# Side-chain replacements in a minibinder for an Asp23/Gls24 family protein

The target was an Asp23/Gls24 family envelope stress response protein from Eubacteriales.

Target sequence: MEKRSNKPVGSIKVSDSVIVKMAELATAEIDGVYCRGQAPAPSNTRSKVLGPVRARLGAETAEIHVDIIVLEGYNAVNVAENVQKSIKSAIQSMTNFTVTKVDVNVAGIKFKESAE

Starting minibinder sequence: HMSLEEFFRIGLEELEKVAEEKFKDDEEFREKAEEYIDLFEELYEEFRQQDVPEEEKIERLKKFHEFLLKRIQKLA

In silico complex, binder last:
């Protein structure tokens, strides 16, 4: 007797593209994070390359890797920790994935431009 | 009794309205809100293609809609 009532049905899957976007948005909300892509170039070549956020999905697990640039005046360690918490919270609250790893790499500091 | 497409259109309109009303004079935050709206669209496209009961798709999309709406409202 196989099946029917044990058939894996009703579980909506969320792609790595969606997971990456969720992580990008969760990252962008954290005070102190510079958002590289928020002002796209007019010639618009949007890099579709695996940019600052990458996801590796297992059956029910997610590993997230993100590169951030921290605004001048913020503590990079605190910002990175807040990004980790935000990403984990967003993905686990909205999906069935368990986030097993969130690596946040501080790739640089964005210094304030002259306000003239 | 609402279809997935009808829920999507209503939910999308709500997200767009909130983003427009809240950030119409602040392009930086308006662009951030647009990214949440784009994600809602992507979720709809992925969900409608899956072999899953429509009611479950709607239920899950409702949760994402609520999540995205809250995030847009918190941007300022």
């Amino acid at each position: 007797m196989e099946k029917r009532s044990n058939k894996p049905v009703g579980s909506i899957k969320v792609s790595d593209s969606v997971i990456v976007k969720m992580a990008e948005l969760a990252t962008a909300e954290i005070d102190g994070v510079y958002c590289r892509g928020q002002a796209p170039a007019p010639s618009n070549t949007r890099s579709k390359v695996l940019g600052p956020v990458r996801a590796r999905l297992g059956a029910e697990t997610a590993e997230i890797h993100v590169d951030i640039i921290v605004l001048e005046g913020y503590n990079a360690v605190n910002v990175a920790e807040n990004v980790q918490k935000s990403i984990k919270s967003a993905i686990q609250s909205m999906t069935n994935f368990t986030v097993t790893k969130v690596d946040v790499n501080v790739a640089g500091i964005k210094f304030k431009e002259s306000a003239e | 009794h609402m279809s997935l497409e009808e829920f999507f259109r209503i939910g999308l309109e709500e997200l767009e309205k909130v983003a427009e009303e809240k950030f119409k004079d602040d392009e930086e935050f308006r662009e951030k809100a647009e990214e949440y709206i784009d994600l809602f669209e992507e979720l709809y496209e992925e969900f409608r293609q899956q072999d899953v009961p429509e009611e479950e798709k709607i239920e899950r999309l409702k949760k994402f809609h609520e999540f995205l709406l809250k995030r847009i409202q918190k941007l300022a």

All structures and binding outcomes described here are computational predictions, and none was measured experimentally.

## Q50A

Q50A was predicted to impair binding. From a binder loop, Gln50 had lain against the target's Lys13 and hydrogen-bonded to its backbone. Alanine made neither contact and rested on the neighbouring Ile12. A lone methyl group probably offered too little in exchange, and the starting design remained the baseline.

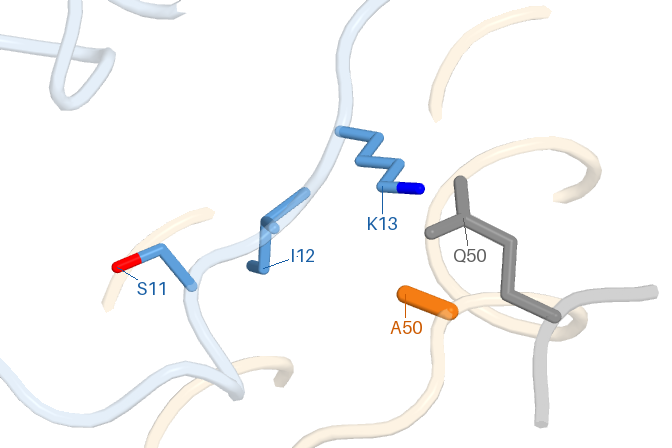
Q50A beside target Ser11, Ile12 and Lys13, with the old side chain gray, the new one orange and target residues blue. Throughout, dashed lines are the polar contacts of just the one model drawn; the discussion ignores those that don't recur across predictions.

## E46P/Q50L/R60Q

E46P/Q50L/R60Q brought a large predicted loss. The binder's Glu46 had hydrogen-bonded to target Ser15, including its backbone, while Gln50 met target Lys13 and Arg60 lay on target Ile12. The candidate could not be placed reliably, so its new contacts were unknown. Proline cannot reproduce glutamate's hydrogen bonds and tends to distort a helix, which made E46P a plausible but unproven cause.

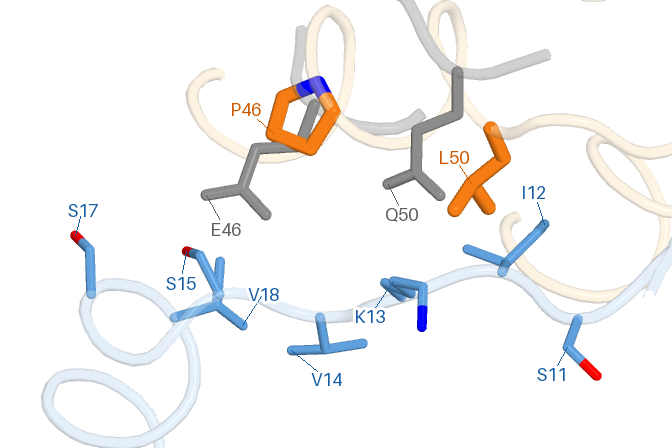
E46P and Q50L, with the candidate laid onto the earlier design's pose, beside target Ser11 to Ser15, Ser17 and Val18.

## F64W

F64W was predicted to stabilize the complex. On the binder's third helix, Phe64 had sat against target Met22 and Met94. Tryptophan kept both and reached target Val18, while the binder's Phe67 also came onto Met22. Flexible methionine side chains mould well around aromatic rings, and the larger indole probably filled this hydrophobic patch more completely. This candidate became the baseline.

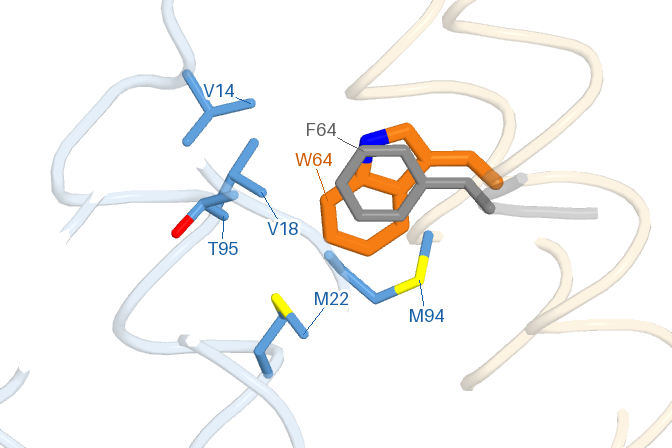
F64W among target Val14, Val18, Met22, Met94 and Thr95.

## K63Q/F67W

Predicted binding improved with K63Q/F67W. The binder's Lys63 had leaned on target Met94, which glutamine only brushed. Trp67 retained the phenylalanine's contacts with target Ala90 and Met94 but left Met22, and the binder's Trp64 traded target Val18 for Thr95. A second indole may have suited this largely nonpolar surface, although the contacts did not clearly explain the gain or say which replacement supplied it. Both joined F64W in the baseline.

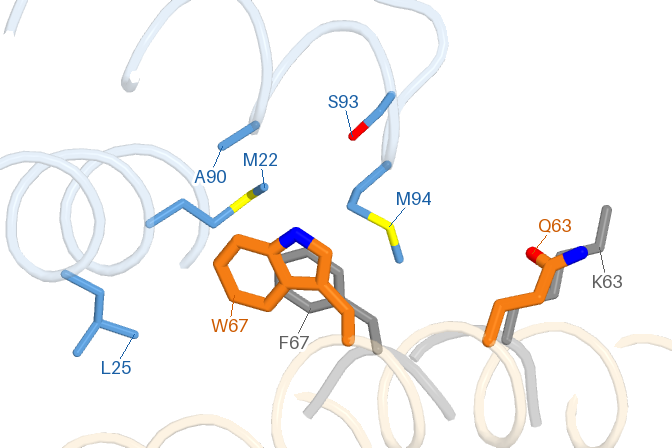
F67W and K63Q near target Met22, Leu25, Ala90, Ser93 and Met94.

## E35L/R71M

The candidate carrying E35L/R71M was predicted to bind worse. On the binder's second helix, Leu35 only grazed target Glu24 and Leu25, whereas Glu35 had rested on Leu25. Met71 lay against target Leu25 and Glu29 but could not make the salt bridge that Arg71 had formed with Glu29. The binder's Tyr36 also lost its hydrogen bond to Glu29. Depriving that carboxylate of these partners may have outweighed the added nonpolar contact, and the pair was dropped.

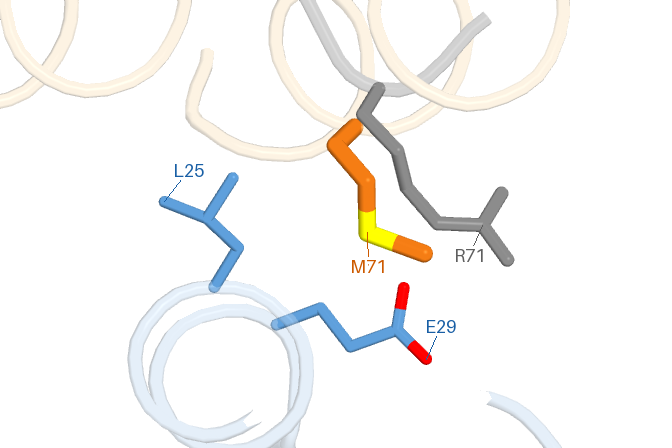
R71M beside target Leu25 and Glu29.

## L39Q/E56S/W64E

L39Q/E56S/W64E was predicted to destabilize the complex severely. In the baseline, the binder's Leu39 met target Val18 and Lys21, Glu56 met Gly10 and Ile12, and Trp64 covered Met22, Met94 and Thr95. No dependable binding arrangement emerged for the candidate. An amide and a carboxylate in place of leucine and tryptophan would be costly to bury against hydrophobic residues, a likely explanation even though the replacements were not separated.

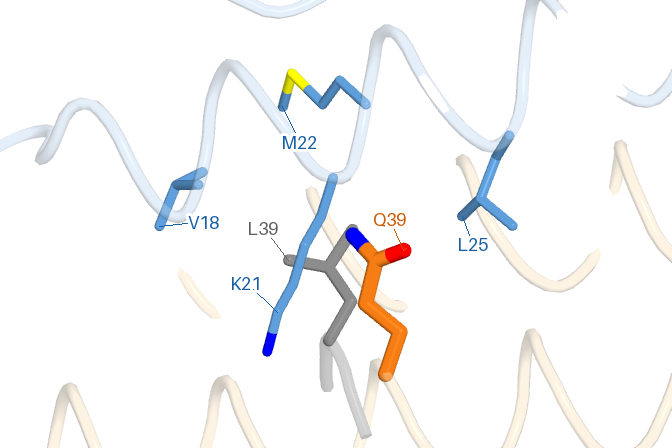
L39Q with target Val18, Lys21, Met22 and Leu25.

## E42I/E56Y/R71V

A large predicted loss followed E42I/E56Y/R71V. The binder's Ile42 lacked the glutamate's hydrogen bond to target Ser17 and scarcely reached Val18. Tyr56 stayed on target Ile12 but left Gly10. Val71 touched target Glu29 without a salt bridge, and the hydrogen bond from the binder's Tyr36 to Glu29 disappeared again. New packing elsewhere, including the binder's Phe29 on target Arg36, apparently could not make up for these polar interactions.

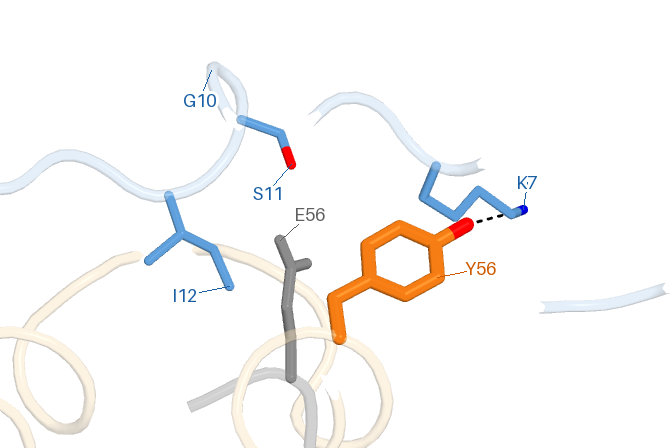
E56Y near target Lys7, Gly10, Ser11 and Ile12.

## L39Y/R60Y

L39Y/R60Y reduced predicted binding. The binder's Tyr39 kept the leucine's contacts with target Val18 and Lys21, added Met22 and Leu25, and hydrogen-bonded to the Val18 backbone. Tyr60 preserved the arginine's contact with target Ile12 and its hydrogen bond to the Met94 backbone, while also packing against Val14 and Met94. Only the contact between the binder's Trp64 and target Thr95 was lost. The contacts did not explain this outcome: a more extensive interface was not necessarily a more favorable one.

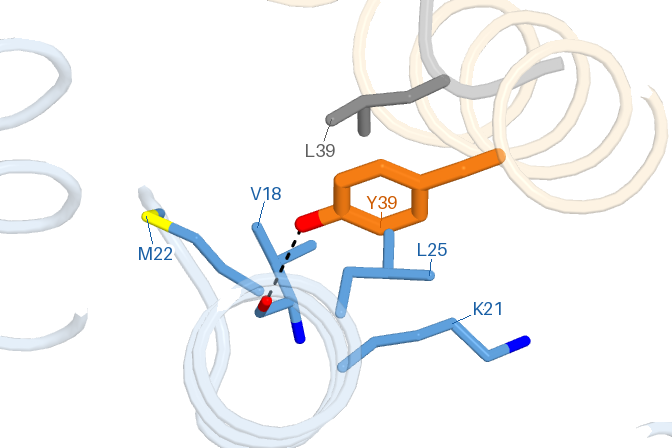
L39Y beside target Val18, Lys21, Met22 and Leu25.

## E35D/F47M/Q50I

E35D/F47M/Q50I was predicted to impair binding greatly. The binder's Asp35 still met target Leu25, but Met47 held only Ile12 where the phenylalanine had spanned Ile12 and Val14. Ile50 made glancing contact with target Ile12 and Lys13, without the backbone hydrogen bond. The binder also shifted, taking its Leu39 from target Val18 onto Leu25 and its Trp64 away from Met22 and Thr95. Weaker support around Ile12 may thus have unsettled the central hydrophobic packing.

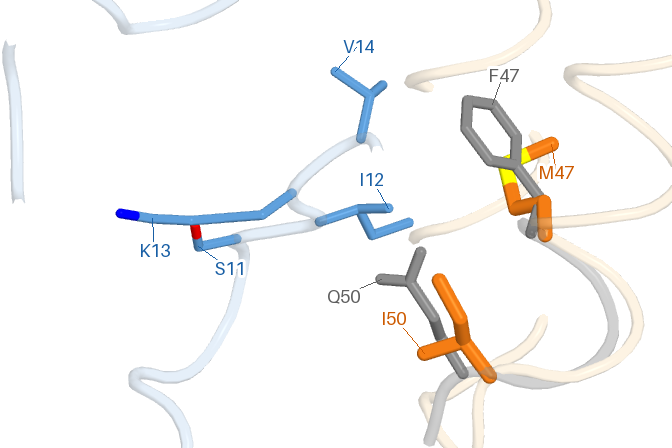
Q50I and F47M along target Ser11, Ile12, Lys13 and Val14.

## D51E/E56M/R60W

With D51E/E56M/R60W, the binder was predicted to bind far worse. Its loop residue Asp51 had just brushed target Pro8, and glutamate found no lasting partner. Met56 only skimmed target Ser11 and Ile12. Trp60 lay on target Val9 and Ile12 but lacked the arginine's hydrogen bond to the Met94 backbone. The binder's Lys57 also left Ile12, and its Trp64 left Thr95. The bulky ring may have disturbed its neighbours along this target loop, though its effect was not isolated.

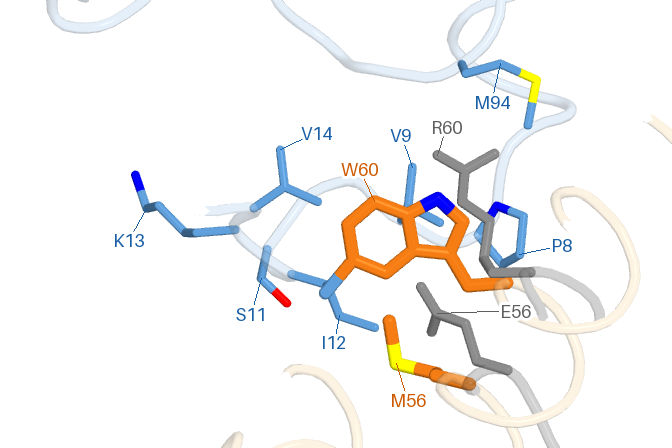
R60W and E56M with target Pro8, Val9, Ser11 to Val14 and Met94.

## V52Q

V52Q left predicted binding essentially unchanged. Valine and glutamine both rested on target Ile12 from the binder's loop. The position presumably had enough exposure to accommodate an amide, so that polarity neither helped nor hurt. The baseline kept Val52.

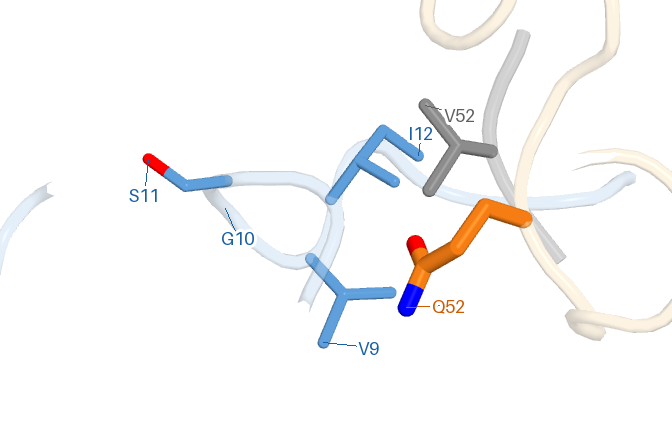
V52Q near target Val9, Gly10, Ser11 and Ile12.

## E35K/E42R/Q50L

E35K/E42R/Q50L gave a predicted gain. The binder's Lys35 extended from target Leu25 to Ala28. Arg42 preserved the hydrogen bond to target Ser17 and lay along Lys21 instead of Val18. Leu50 surrendered the hydrogen bond to target Lys13 and settled on Ile12, offering more nonpolar surface than alanine had, while the binder's Glu56 left Ile12.

Further contacts formed between binder Glu31 and target Arg36, binder Lys32 and target Cys35, and binder Tyr36 and target Glu29. Broader engagement of the second helix may have accounted for the gain. All three replacements entered the baseline.

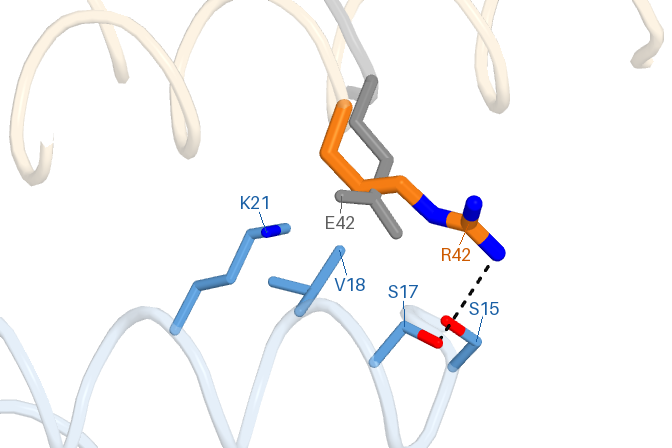
E42R beside target Ser15, Ser17, Val18 and Lys21.

## R60K

Predicted binding was about the same with R60K. In the new baseline, the binder's Arg60 simply lay on target Ile12, and lysine did likewise. Both residues have a long aliphatic stem and a positive tip, which probably made them interchangeable here. Arg60 was retained.

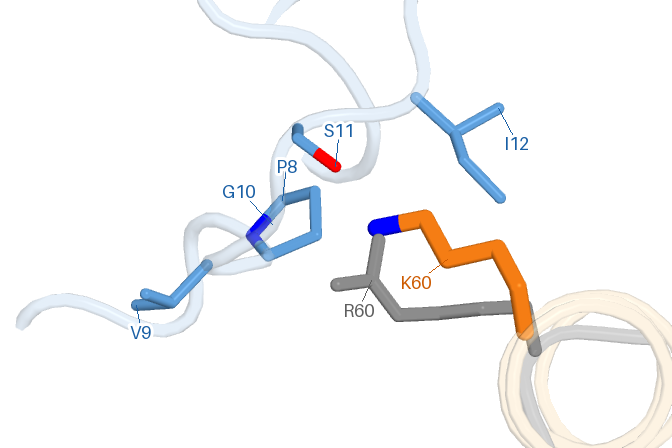
R60K alongside target Pro8 to Ile12.

## K35E/R42Q/R60K

K35E/R42Q/R60K was predicted to destabilize the complex. The binder's Glu35 kept target Leu25 but lost Ala28. Gln42 still hydrogen-bonded to target Ser17, though it moved from Lys21 to Val18, and Lys60 stayed on Ile12. The binder's Glu31, Lys32 and Leu39 lost target Arg36, Cys35 and Met22, respectively. Since R60K alone had been neutral, the second-helix replacements were the likelier cause, and the baseline stood.

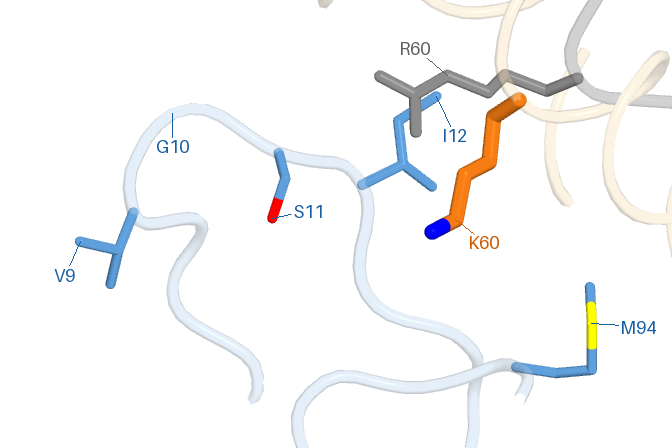
R60K near target Val9 to Ile12 and Met94.

## R42Q/L43V

Predicted binding fell sharply with R42Q/L43V. The binder's Gln42 again kept target Ser17 and exchanged Lys21 for Val18. Val43 touched Val18 as leucine had, and the binder's Trp64 reached it too. Farther along the helix, the binder's Glu31, Lys32 and Lys35 lost target Arg36, Cys35 and Ala28. Valine is shorter than leucine and less suited to a helix, so it may have supported the interface poorly despite keeping the same partner.

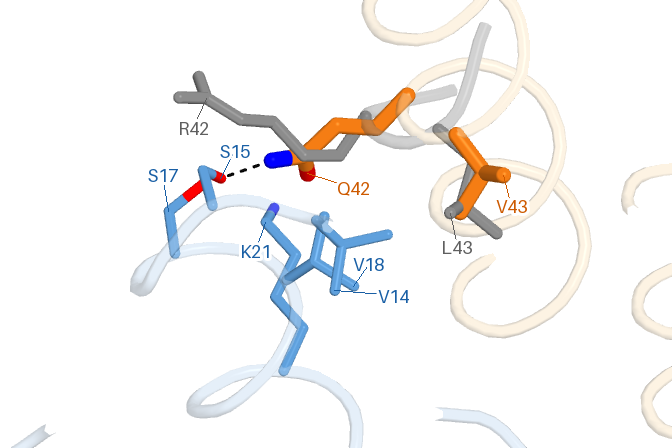
R42Q and L43V with target Val14, Ser15, Ser17, Val18 and Lys21.

## Y36L

Y36L by itself produced a large predicted loss. The binder's Tyr36 had laid its ring against target Leu25 and Glu29 and hydrogen-bonded to Glu29. Leucine retained only Leu25. The binder's Lys35 and Arg71 also came off Leu25, and its Trp67 lost a hydrogen bond to target Ser93. Tyrosine seemed to match adjacent nonpolar and acidic target residues with a single side chain, while helping to position neighbours on both helices.

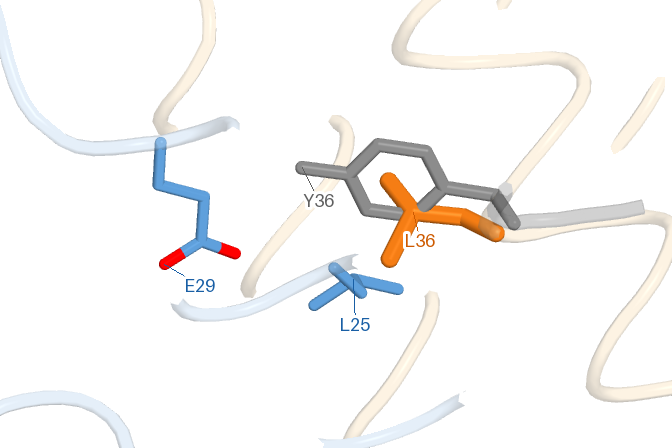
Y36L beside target Leu25 and Glu29.

## K35E/R60K

K35E/R60K was predicted to bind much worse. The binder's Lys60 stayed on target Ile12, but Glu35 left Leu25 and Ala28, forming salt bridges with target Lys21 and Arg36 while approaching the like-charged Glu24. The binder's Glu31 lost target Arg36, Arg42 lost Lys21, and Leu39 moved from Met22 to Leu25.

Given the neutrality of R60K alone, K35E was the probable cause, with the salt bridges apparently failing to offset lost packing and possible repulsion. The same pair had done less harm alongside R42Q, so the effect evidently depended on its surroundings.

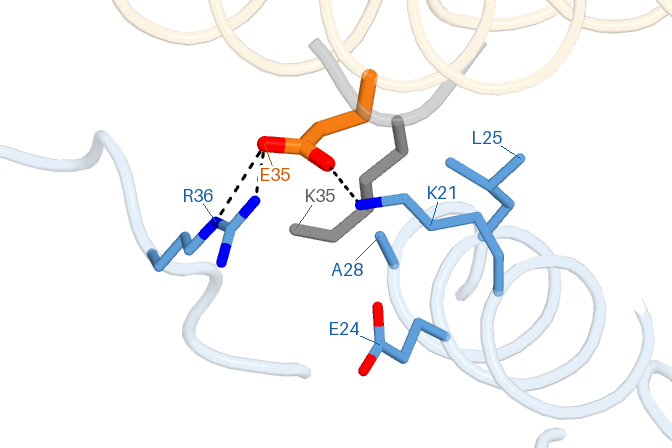
K35E among target Lys21, Glu24, Leu25, Ala28 and Arg36.

## R42Q

R42Q alone was predicted to impair binding. The hydrogen bond to target Ser17 survived, but the shorter side chain met Val18 instead of Lys21, and the binder's Glu31, Lys35 and Leu39 lost target Arg36, Ala28 and Met22. Arginine's value therefore seemed to go beyond that bond, perhaps to how it seated the helix. The loss was smaller than with R42Q/L43V, suggesting that L43V had carried its own cost.

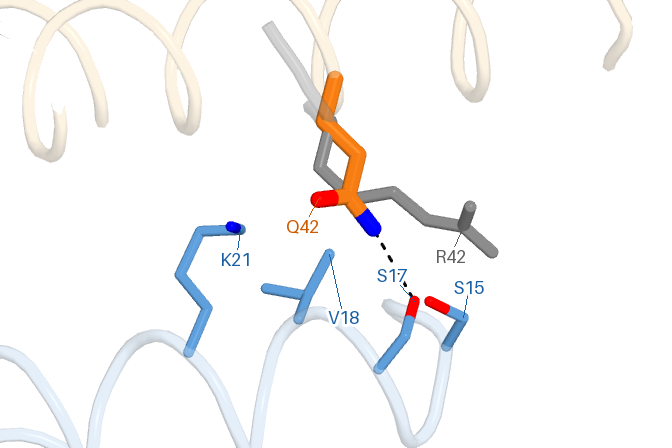
R42Q beside target Ser15, Ser17, Val18 and Lys21.

## The best design and what the target wants

The best design carried E35K/E42R/Q50L/K63Q/F64W/F67W. It was predicted to bind far better than the starting minibinder, with a confidently modelled interface.

Final sequence: HMSLEEFFRIGLEELEKVAEEKFKDDEEFREKAEKYIDLFERLYEEFRQLDVPEEEKIERLKQWHEWLLKRIQKLA

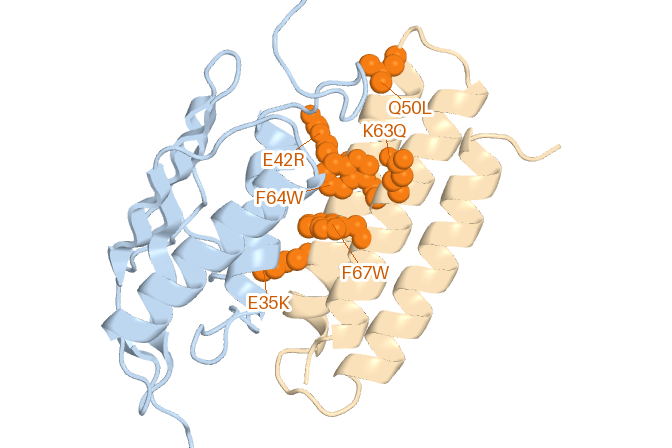
The whole final complex, with the target pale blue, the binder pale orange and side chains that differ from the start as orange spheres.

The predictions favored large aromatics over the target's Met22 and Met94. Tryptophan at binder position 64 was the one replacement to give a predicted gain alone, and Trp67, introduced with Gln63, added a hydrogen bond to target Ser93 in the final model. Nearby, leucines at binder positions 39 and 43 suited target Val18, while Phe47, Leu50 and the stem of Arg60 gathered around target Ile12. Position 60 tolerated lysine, and position 52 tolerated glutamine.

Around this nonpolar centre, the predictions favored specific polar partners. Binder Tyr36 had the clearest support, covering target Leu25 and hydrogen-bonding to Glu29, which also formed a salt bridge with binder Arg71. Arginine at position 42 beside target Ser17 and lysine at position 35 over target Leu25 and Ala28 fared best. Binder Glu46 hydrogen-bonded to target Ser15, though it was never tested alone.

The predictions argued against removing the tyrosine at 36, shortening positions 42 and 43, placing alanine at 50, or returning an acid to 35. Combinations also fared poorly when they put polar groups at 39 and 64, proline at 46, aromatics at 60 or nonpolar residues at 71. Extra contacts and salt bridges were not enough in themselves: the favored designs covered the target's methionines while keeping its Ser15, Ser17 and Glu29 paired with polar side chains.